Substitutions in a nanobody against a flavodoxin-like protein

The target is a flavodoxin-like domain-containing protein from an unclassified Alkalibacterium, possibly one domain of it: MMRTLIVYATKYGSTEKFAHLLGDKLHDDVDYLEVKSSVNKDLIHFDTIIIGGPIYMGQIRKDITSFCEDHLEMLKSKRLGLFVCGMQNEDVIKDELQSSFPSELIQQASVTAHFGGQFQFEDMSFFDKAITKKIVKISSDYSDVREETIKAFAQTMNTKVDD

The starting binder is a nanobody: QVKLEESGGGSVQAGGSLRLSCAASGHNGRLVSMGWFRQVPGKEREGVARIVPEDGDTWYADSVRDRFTISQDNAKNTVYLQMNSLKLEDTAIYYCTLQYTPAGIPLLFLNVWGQGTQVTVSS

Predicted starting complex, target first:
């Protein structure tokens, strides 16, 4: 049986939501692993690994970087997809993806993508919440663009390589 | 369906030259980069050279700088790797690689690898 593991780190829950939106579109059986600290996971039973996390100040969560480094050789043997979440900036998106994962995994991955982001209310000061409510109302279009990217990512991962 | 057609490998004596080519077809979107990696059996793949078709920017591994030149023919979606002054340590399987973004999905990047071309340098 073909099995997929989605490995993610999240700060405010949005990456977890995107991981599950992605997993719902995959044809394989999907397990989820949230990386909070030094987690050692036996990956041998998974055919496909998808790894994603949030970008903050141009940097992906260190939990993801540590997971990738700790499992590097096993990950290089897997069918691999990589994603990041954060505010979209077209000028730097490629660079953010390239710097978020070990270069060996970027090279191995079938697909990499930026799923966009959400406004993170829990981190905001009282004054910033009023401004963000306006932005959230406007940002419904972000969800549509993000949804198409997640759908295309899933479609790529669902497409098997010919034997 | 994206295809990479690789050619130009083979055997050559040390100090000689070879030219690899790689033609991309079947992609519906924007080519982000093309280039080569190489792999000695039992060792990890390493980047050799890369070009960004849109602006012509190039990158080279230090071990091949000044000996290898990557170039492009954008009309044919083809890149070339001119390998001069070849050394024994250049012996490897050379894989053409392509990164592209499908039309309409600007935040998704697909990586495609060729089948590989053997380059053998002998004394």
């Amino acid at each position: 049986m073909m099995r997929t593991l989605i490995v993610y780190a999240t700060k405010y829950g949005s990456t977890e939501k995107f991981a599950h939106l992605l997993g719902d579109k995959l044809h394989d059986d999907v397990d989820y692993l949230e990386v909070k600290s030094s987690v050692n996971k036996d990956l041998i039973h998974f055919d496909t690994i998808i790894i994603g996390g949030p970008i903050y100040m141009g940097q992906i969560r260190k939990d993801i970087t540590s997971f990738c480094e700790d499992h590097l050789e096993m990950l290089k043997s897997k069918r691999l997809g990589l994603f990041v979440c954060g505010m979209q900036n077209e000028d730097v998106i490629k660079d953010e993806l390239q710097s978020s994962f070990p270069s060996e995994l970027i090279q191995q991955a079938s697909v990499t993508a930026h799923f966009g982001g959400q406004f993170q209310f829990e981190d905001m000061s009282f004054f910033d919440k009023a401004i963000t409510k306006k932005i959230v109302k406007i940002s419904s279009d972000y969800s549509d663009v993000r949804e198409e990217t997640i759908k295309a990512f899933a479609q790529t991962m669902n497409t098997k390589v010919d034997d | 369906q994206v295809k990479l057609e690789e050619s130009g490998g083979g055997s050559v004596q040390a100090g000689g030259s070879l030219r690899l080519s790689c033609a991309a077809s079947g992609h519906n979107g924007r080519l982000v980069s093309m280039g080569w990696f190489r792999q000695v059996p039992g060792k990890e793949r390493e980047g050799v050279a890369r070009i960004v078709p849109e602006d012509g920017d190039t990158w080279y591994a230090d071990s091949v700088r000044d000996r290898f030149t990557i170039s492009q023919d954008n009309a044919k979606n083809t890149v070339y790797l001119q390998m001069n002054s070849l050394k024994l340590e250049d012996t490897a399987i050379y894989y053409c690689t392509l990164q592209y973004t499908p039309a309409g999905i600007p935040l998704l990047f697909l990586n495609v690898w060729g089948q590989g071309t053997q380059v053998t340098v002998s004394s």

The site centres on the target's strand from Val111 to His114, which pairs with the binder's CDR3 through backbone hydrogen bonds. Helices flank it, contributing Ile93, Lys94 and Leu97 on one side and Thr149, Ala152, Phe153 and Thr156 on the other, with Gln107 nearby. Numbering is sequential along each chain, not by an antibody scheme, and substitutions always refer to the binder. All structures and binding changes here are computed predictions that no measurement has confirmed.

1. Should p.Leu107Tyr be considered a gain-of-binding variant? Yes, it is predicted to gain binding. In CDR3, Leu107 lies against the target's Gln88, Ile93 and His114. Tyrosine gives up Gln88 but reaches Glu90 and Arg146, keeping the backbone hydrogen bond to His114. A ring with a polar tip plausibly suits this mixture of greasy and charged neighbours. The variant becomes the best design so far.

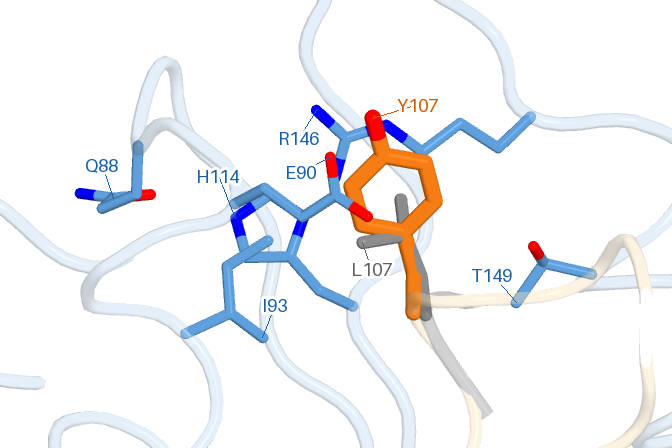
p.Leu107Tyr, with the old side chain gray, the new one orange, and target residues including Glu90, Ile93, His114 and Arg146 blue. These views use one predicted model apiece and draw its polar contacts as dashes; only those that persist from model to model count as bonds in the text.

2. Which better describes p.Leu108Asp/p.Phe109Leu/p.Asn111Asp: a stronger binder than the best design so far, or a weaker one? A far weaker one, by prediction, with no dependable placement on the target. These CDR3 changes include replacing Leu108, which nestles among the target's Val111, Ala113, Thr149, Ala152 and Phe153. Burying a charge there is probably costly, although the three effects cannot be separated.

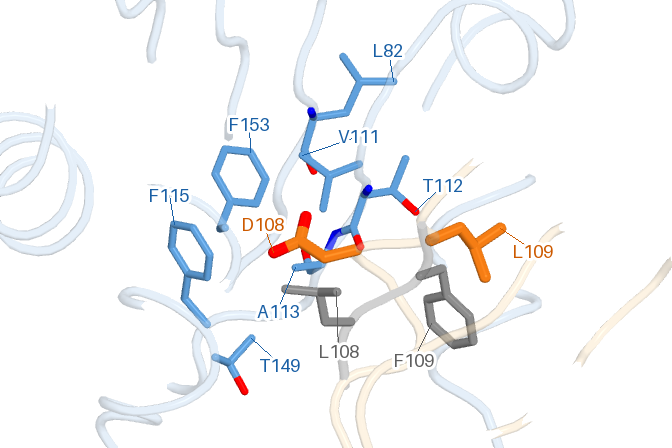
p.Leu108Asp/p.Phe109Leu laid onto the earlier design's pose, near target Val111, Ala113 and Phe153.

3. What happens to target binding when the binder carries p.Phe109Glu? Predicted binding deteriorates sharply, and the complex can no longer be modelled reliably. Phe109 rests on the target's Lys94 and Leu97 while its backbone bonds to Thr112. Glutamate might seem a partner for the lysine, but this spot apparently needs nonpolar bulk against the leucine and the lysine's hydrocarbon stem.

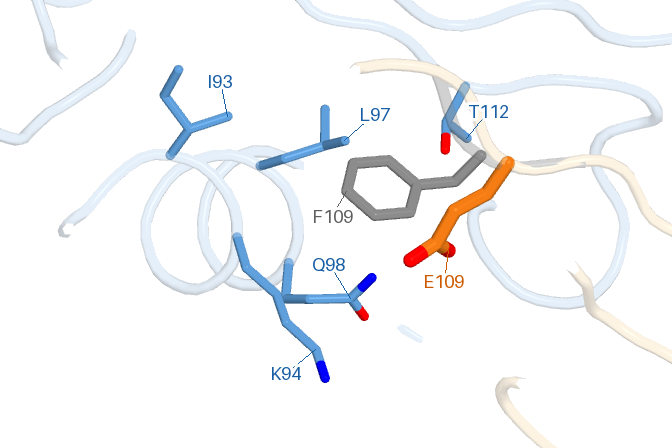
p.Phe109Glu beside target Ile93, Lys94 and Leu97.

4. Does p.Leu108Ile/p.Leu110Ile/p.Asn111Arg count as a gain-of-binding variant? Yes, modelled binding improves. Ile108 keeps the hydrophobic patch, dropping only the target's Thr149, while Ile110 merely grazes Val111 and Thr156, which leucine met more fully. Arg111 exchanges asparagine's hydrogen bonds to the backbone of target Ile106 and Ala109 for one to that of Gln107, and leans on Ser110. Its reach may help, but no substitution earns the credit alone. All three carry forward.

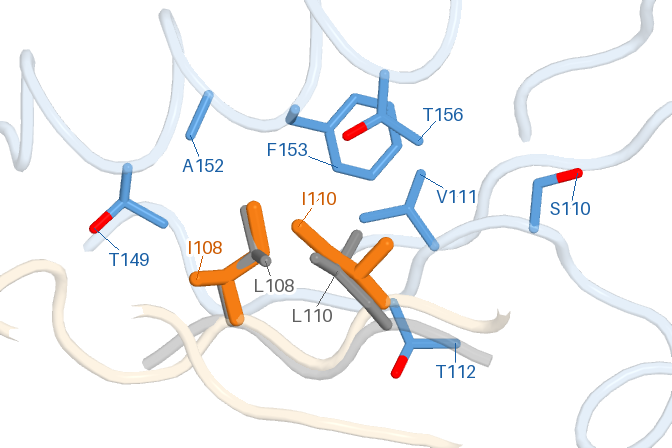
p.Leu108Ile/p.Leu110Ile near target Val111, Ala152, Phe153 and Thr156.

5. Is p.Pro106Phe a stronger or a weaker binder than the best design so far? Neither; it is expected to bind about equally. Both residues hydrogen-bond to the target's Thr149 through their backbone, and the added ring finds no steady partner, which probably explains the tie. Proline stays.

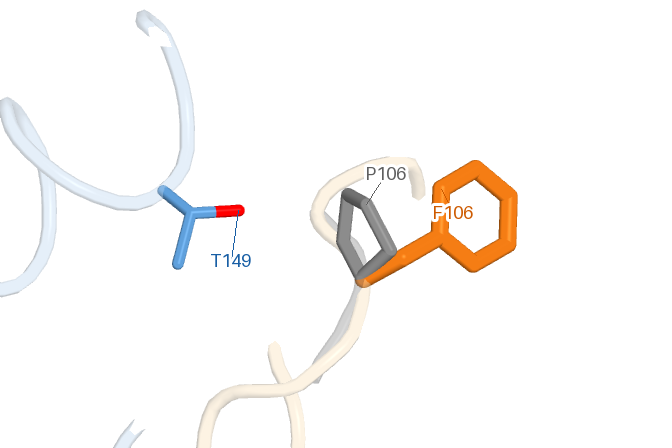
p.Pro106Phe beside target Thr149.

6. How does binding respond to p.Gly29Val/p.Asp57Ser/p.Ile105Leu? It probably improves, according to the prediction. Positions 29 in CDR1 and 57 in CDR2 make no lasting target contact before or after. In CDR3, residue 105 shifts from the target's Thr149 and Ala152 to Glu148, and binder Tyr107 regains side-chain contact with His114, lost in trial 4. These small shifts do not clearly explain the gain. All three substitutions are kept.

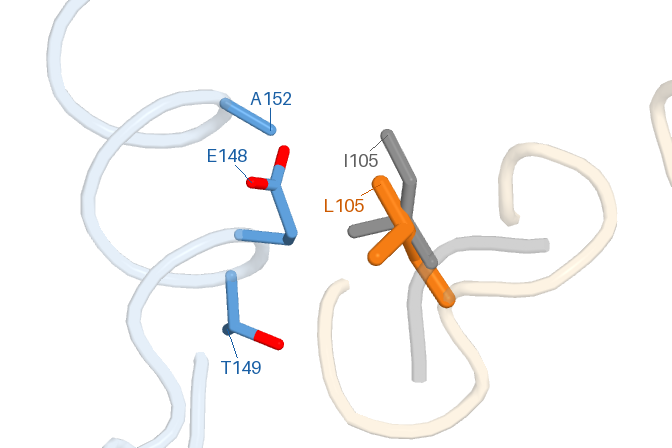
p.Ile105Leu near target Glu148, Thr149 and Ala152.

7. Should p.Val32Ile/p.Phe109Tyr/p.Arg111Glu be considered a gain-of-binding variant? No, it is predicted to lose binding. In CDR1, Ile32 only brushes the target's Lys94, on which valine rested. Tyr109 keeps phenylalanine's contacts, while Glu111 loses both arginine's hydrogen bond and its packing with target Gln107. That loss is a plausible cause, though it is not isolated.

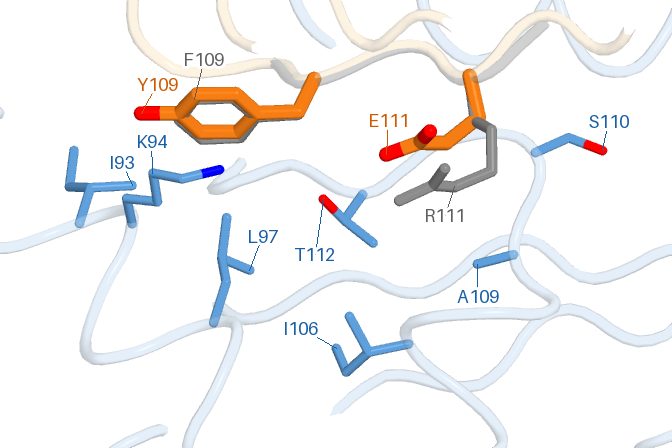
p.Phe109Tyr/p.Arg111Glu near target Lys94, Leu97 and Ser110.

8. Which better describes p.Ile110Gln/p.Arg111Asp, stronger or weaker? Much weaker, as computed. Gln110 gains a hydrogen bond to the target's Thr156, but short Asp111 loses Gln107 and retains only the backbone pairing with target Ser110. The new bond evidently cannot offset shortening residue 111, making residue 110 polar, or both.

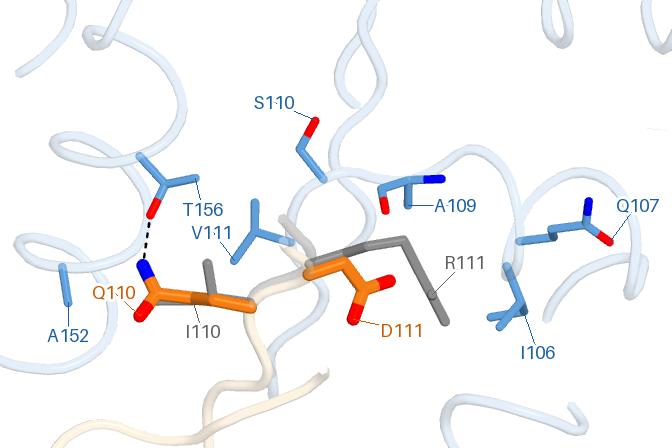
p.Ile110Gln/p.Arg111Asp near target Gln107, Ser110 and Thr156.

9. What happens to binding with p.Tyr107Val/p.Phe109Leu/p.Ile110Thr? Modelled binding falls steeply. Val107 picks up the target's Thr149 but no longer lies against Glu90 or His114. Leu109 keeps Leu97 but loses Lys94, as does binder Val32, and Thr110 touches as lightly as isoleucine did. The backbone bonds survive, suggesting that strand pairing needs well-fitting side chains to support it.

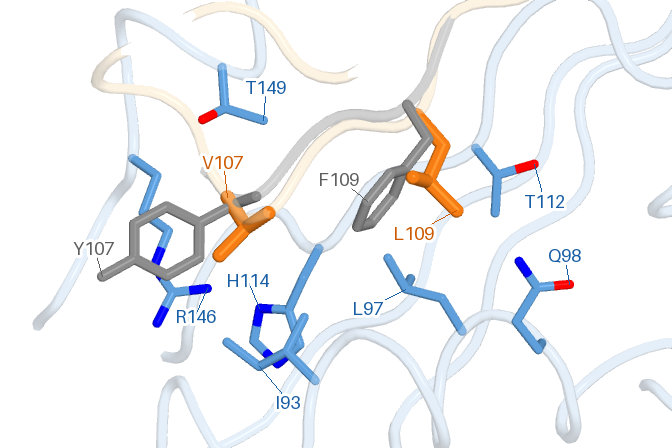
p.Tyr107Val/p.Phe109Leu near target Ile93, Leu97, His114 and Arg146.

10. Is p.Ile108Tyr/p.Phe109Ser a gain-of-binding variant? No, the predicted loss is large, and no trustworthy arrangement of the complex emerges. Tyrosine may be too bulky for isoleucine's place among the target's Val111, Ala113, Ala152 and Phe153, while serine removes the ring covering Lys94 and Leu97. Either could be responsible.

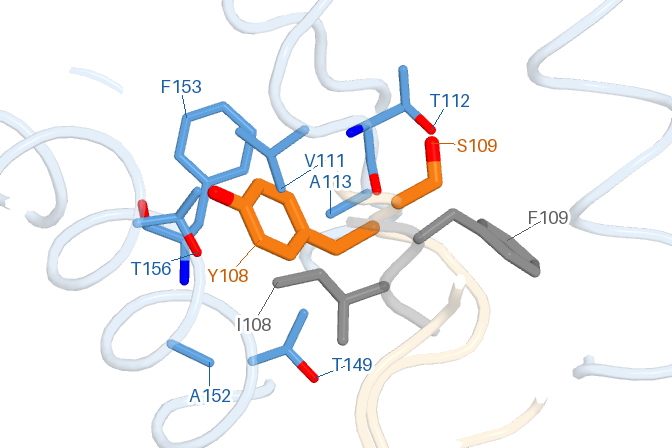
p.Ile108Tyr/p.Phe109Ser laid onto the earlier design's pose, near target Val111, Ala152 and Phe153.

11. Is p.Asn28Gly/p.Pro53Leu stronger or weaker than the best design so far? Stronger, in the prediction. Neither position, in CDR1 and CDR2 respectively, steadily touches the target before or after. Elsewhere, binder Arg50 now hydrogen-bonds to and lies against target Gln107, and framework Phe37 reaches target Gln108. Altered loop flexibility might let the nanobody settle differently, but any such effect is indirect. Both substitutions carry forward.

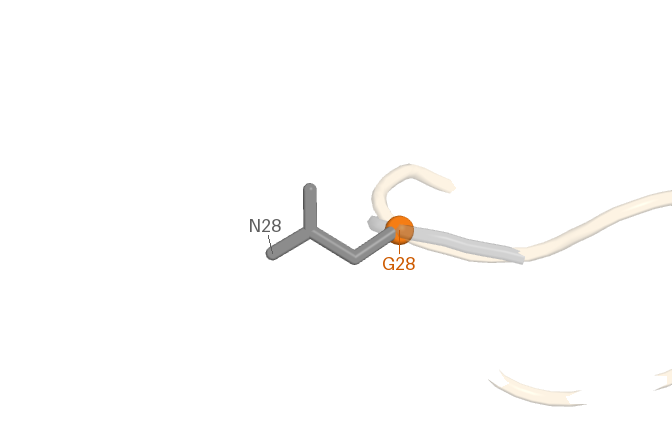
p.Asn28Gly, with no target residue close enough to be drawn.

12. What does p.Arg50Tyr/p.Tyr107Asp/p.Phe109Val do to binding? Predicted binding deteriorates. Tyr50 still touches the target's Gln107 but lacks the hydrogen bond. Asp107 forms a salt bridge with Arg146 while giving up packing against Glu90, Ile93 and His114, and Val109 reaches neither Lys94 nor Leu97. One charge pair seems a poor exchange for so much lost contact.

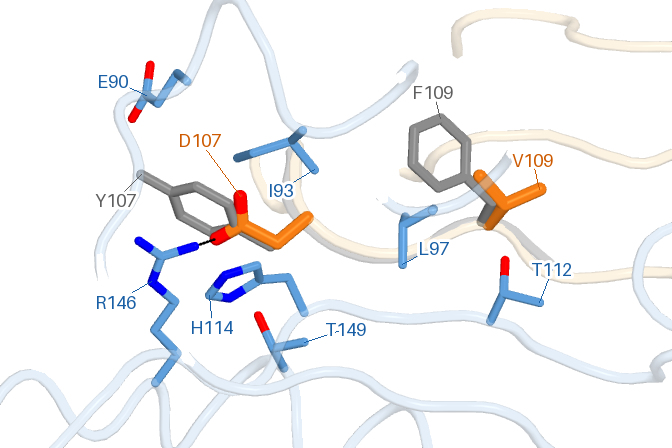
p.Tyr107Asp/p.Phe109Val near target Ile93, Leu97, His114 and Arg146.

13. Should p.Tyr107Glu/p.Ile108Leu/p.Arg111Ala be considered a gain-of-binding variant? No, it loses binding in the model. Glu107 forms a salt bridge with the target's Arg146 and a hydrogen bond with Thr149, but leaves Glu90. Leu108 trades Ala113 for Thr149. Ala111 cannot reach target Gln107 or Gln108, and binder Arg50 also lets go of Gln107. Losing this edge of the site may outweigh the new polar bonds.

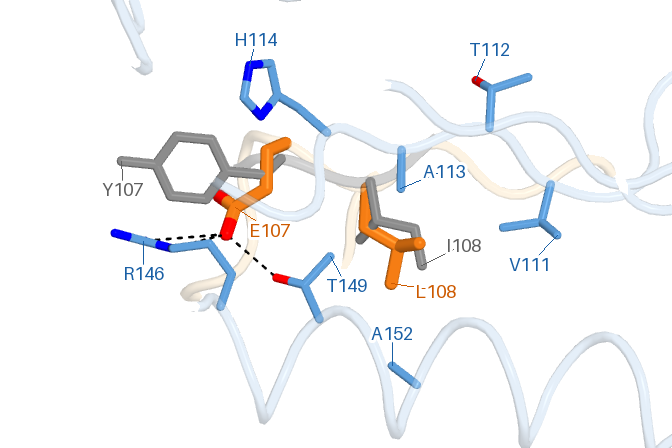
p.Tyr107Glu/p.Ile108Leu near target Ala113, His114, Arg146 and Thr149.

14. Which better describes p.Tyr107Trp/p.Ile108Thr, a stronger binder or a weaker one? A far weaker one is predicted. Trp107 keeps tyrosine's contacts except the packing against target His114. Thr108 retains only Ala113, losing Val111, Ala152 and Phe153. Underfilling that hydrophobic patch with a small polar residue is the likelier cause, though tryptophan may contribute.

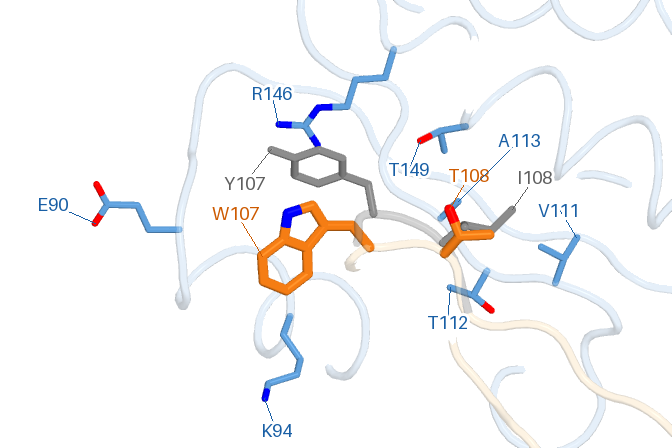
p.Tyr107Trp/p.Ile108Thr near target Glu90, Val111, Ala113 and Arg146.

15. What happens to binding when the binder carries p.Tyr107Leu? It is expected to deteriorate. Leucine returns to the target's Gln88 and keeps Ile93, but gives up side-chain contact with Glu90, His114 and Arg146. This lone reversal of trial 1 supports the inference that tyrosine spans the surface better.

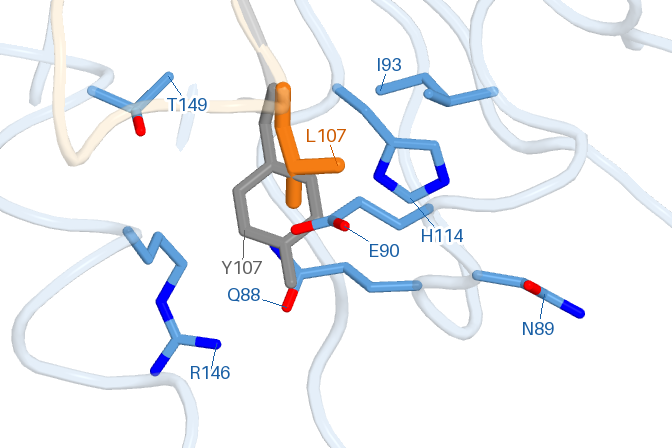
p.Tyr107Leu among target Gln88, Glu90, Ile93, His114 and Arg146.

16. Does p.Ile108Met/p.Phe109Tyr qualify as a gain-of-binding variant? No, computed binding declines. Met108 keeps isoleucine's partners and adds the target's Thr149, and Tyr109 keeps phenylalanine's. Binder Tyr107 gains a hydrogen bond to Glu90, while binder Val32 and Pro106 lose Lys94 and Glu90 respectively. The contacts do not readily explain the decline; methionine's flexibility or tyrosine's hydroxyl might carry a cost.

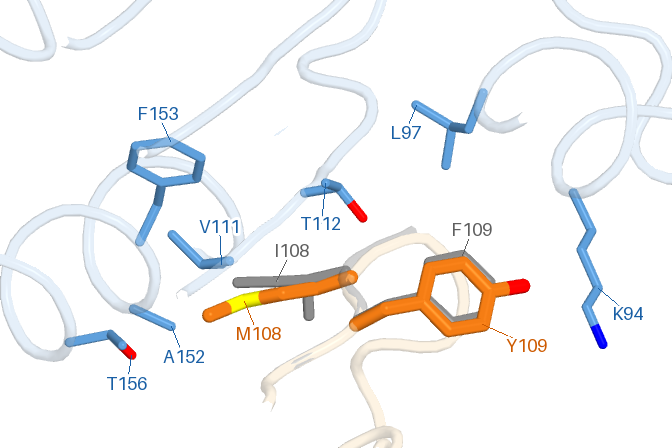
p.Ile108Met/p.Phe109Tyr near target Lys94, Leu97, Val111 and Phe153.

17. Is p.Arg50Tyr/p.Ile110Ser stronger or weaker than the best design so far? Much weaker, by prediction. Tyr50 loses the hydrogen bond to the target's Gln107 and scarcely meets it. Serine, like isoleucine, only skims target Ser110, Val111 and Thr156, so contacts alone hardly account for so large a drop. A nonpolar residue 110 may help shape CDR3 or shield the paired strands.

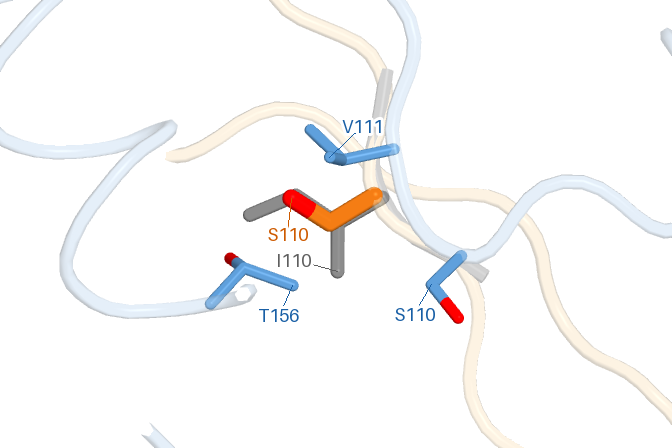
p.Ile110Ser near target Ser110, Val111 and Thr156.

The best design overall comes from trial 11 and includes the substitutions kept in trials 1, 4 and 6. It is predicted to bind far better than the starting nanobody, with a confidently modelled interface: QVKLEESGGGSVQAGGSLRLSCAASGHGVRLVSMGWFRQVPGKEREGVARIVLEDGSTWYADSVRDRFTISQDNAKNTVYLQMNSLKLEDTAIYYCTLQYTPAGLPYIFIRVWGQGTQVTVSS

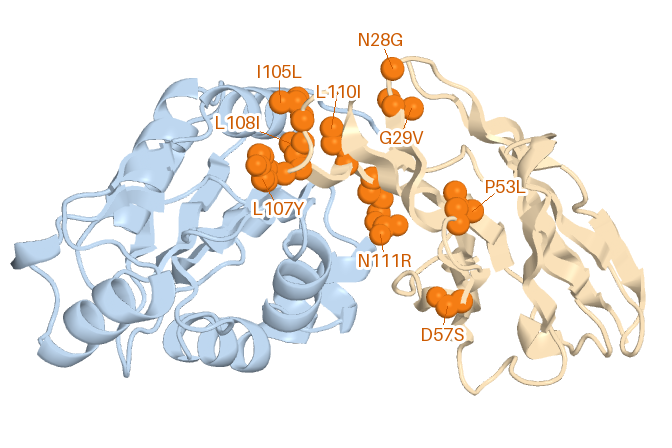
The whole final complex, with the target pale blue, the binder pale orange and side chains that differ from the start as orange spheres.

The predictions favor a CDR3 that pairs its backbone with the target's Ser110, Thr112 and His114 and fills the surfaces on both sides. Binder position 107 does best with tyrosine, spanning target Glu90, Ile93, His114 and Arg146. Position 108 suits a branched aliphatic residue, isoleucine or leucine, against target Val111, Ala113, Ala152 and Phe153. Position 109 favors phenylalanine over target Lys94 and Leu97. With less certainty, since these changes came in groups, the predictions favor a nonpolar residue at binder position 110 and arginines at 111 and 50 to hold target Gln107.

The changes to avoid are charged, small polar or oversized residues at binder position 108, small or acidic ones at 109, polar ones at 110, and short or acidic ones at 111. Variants that gained a salt bridge or hydrogen bond while giving up close packing lost predicted binding.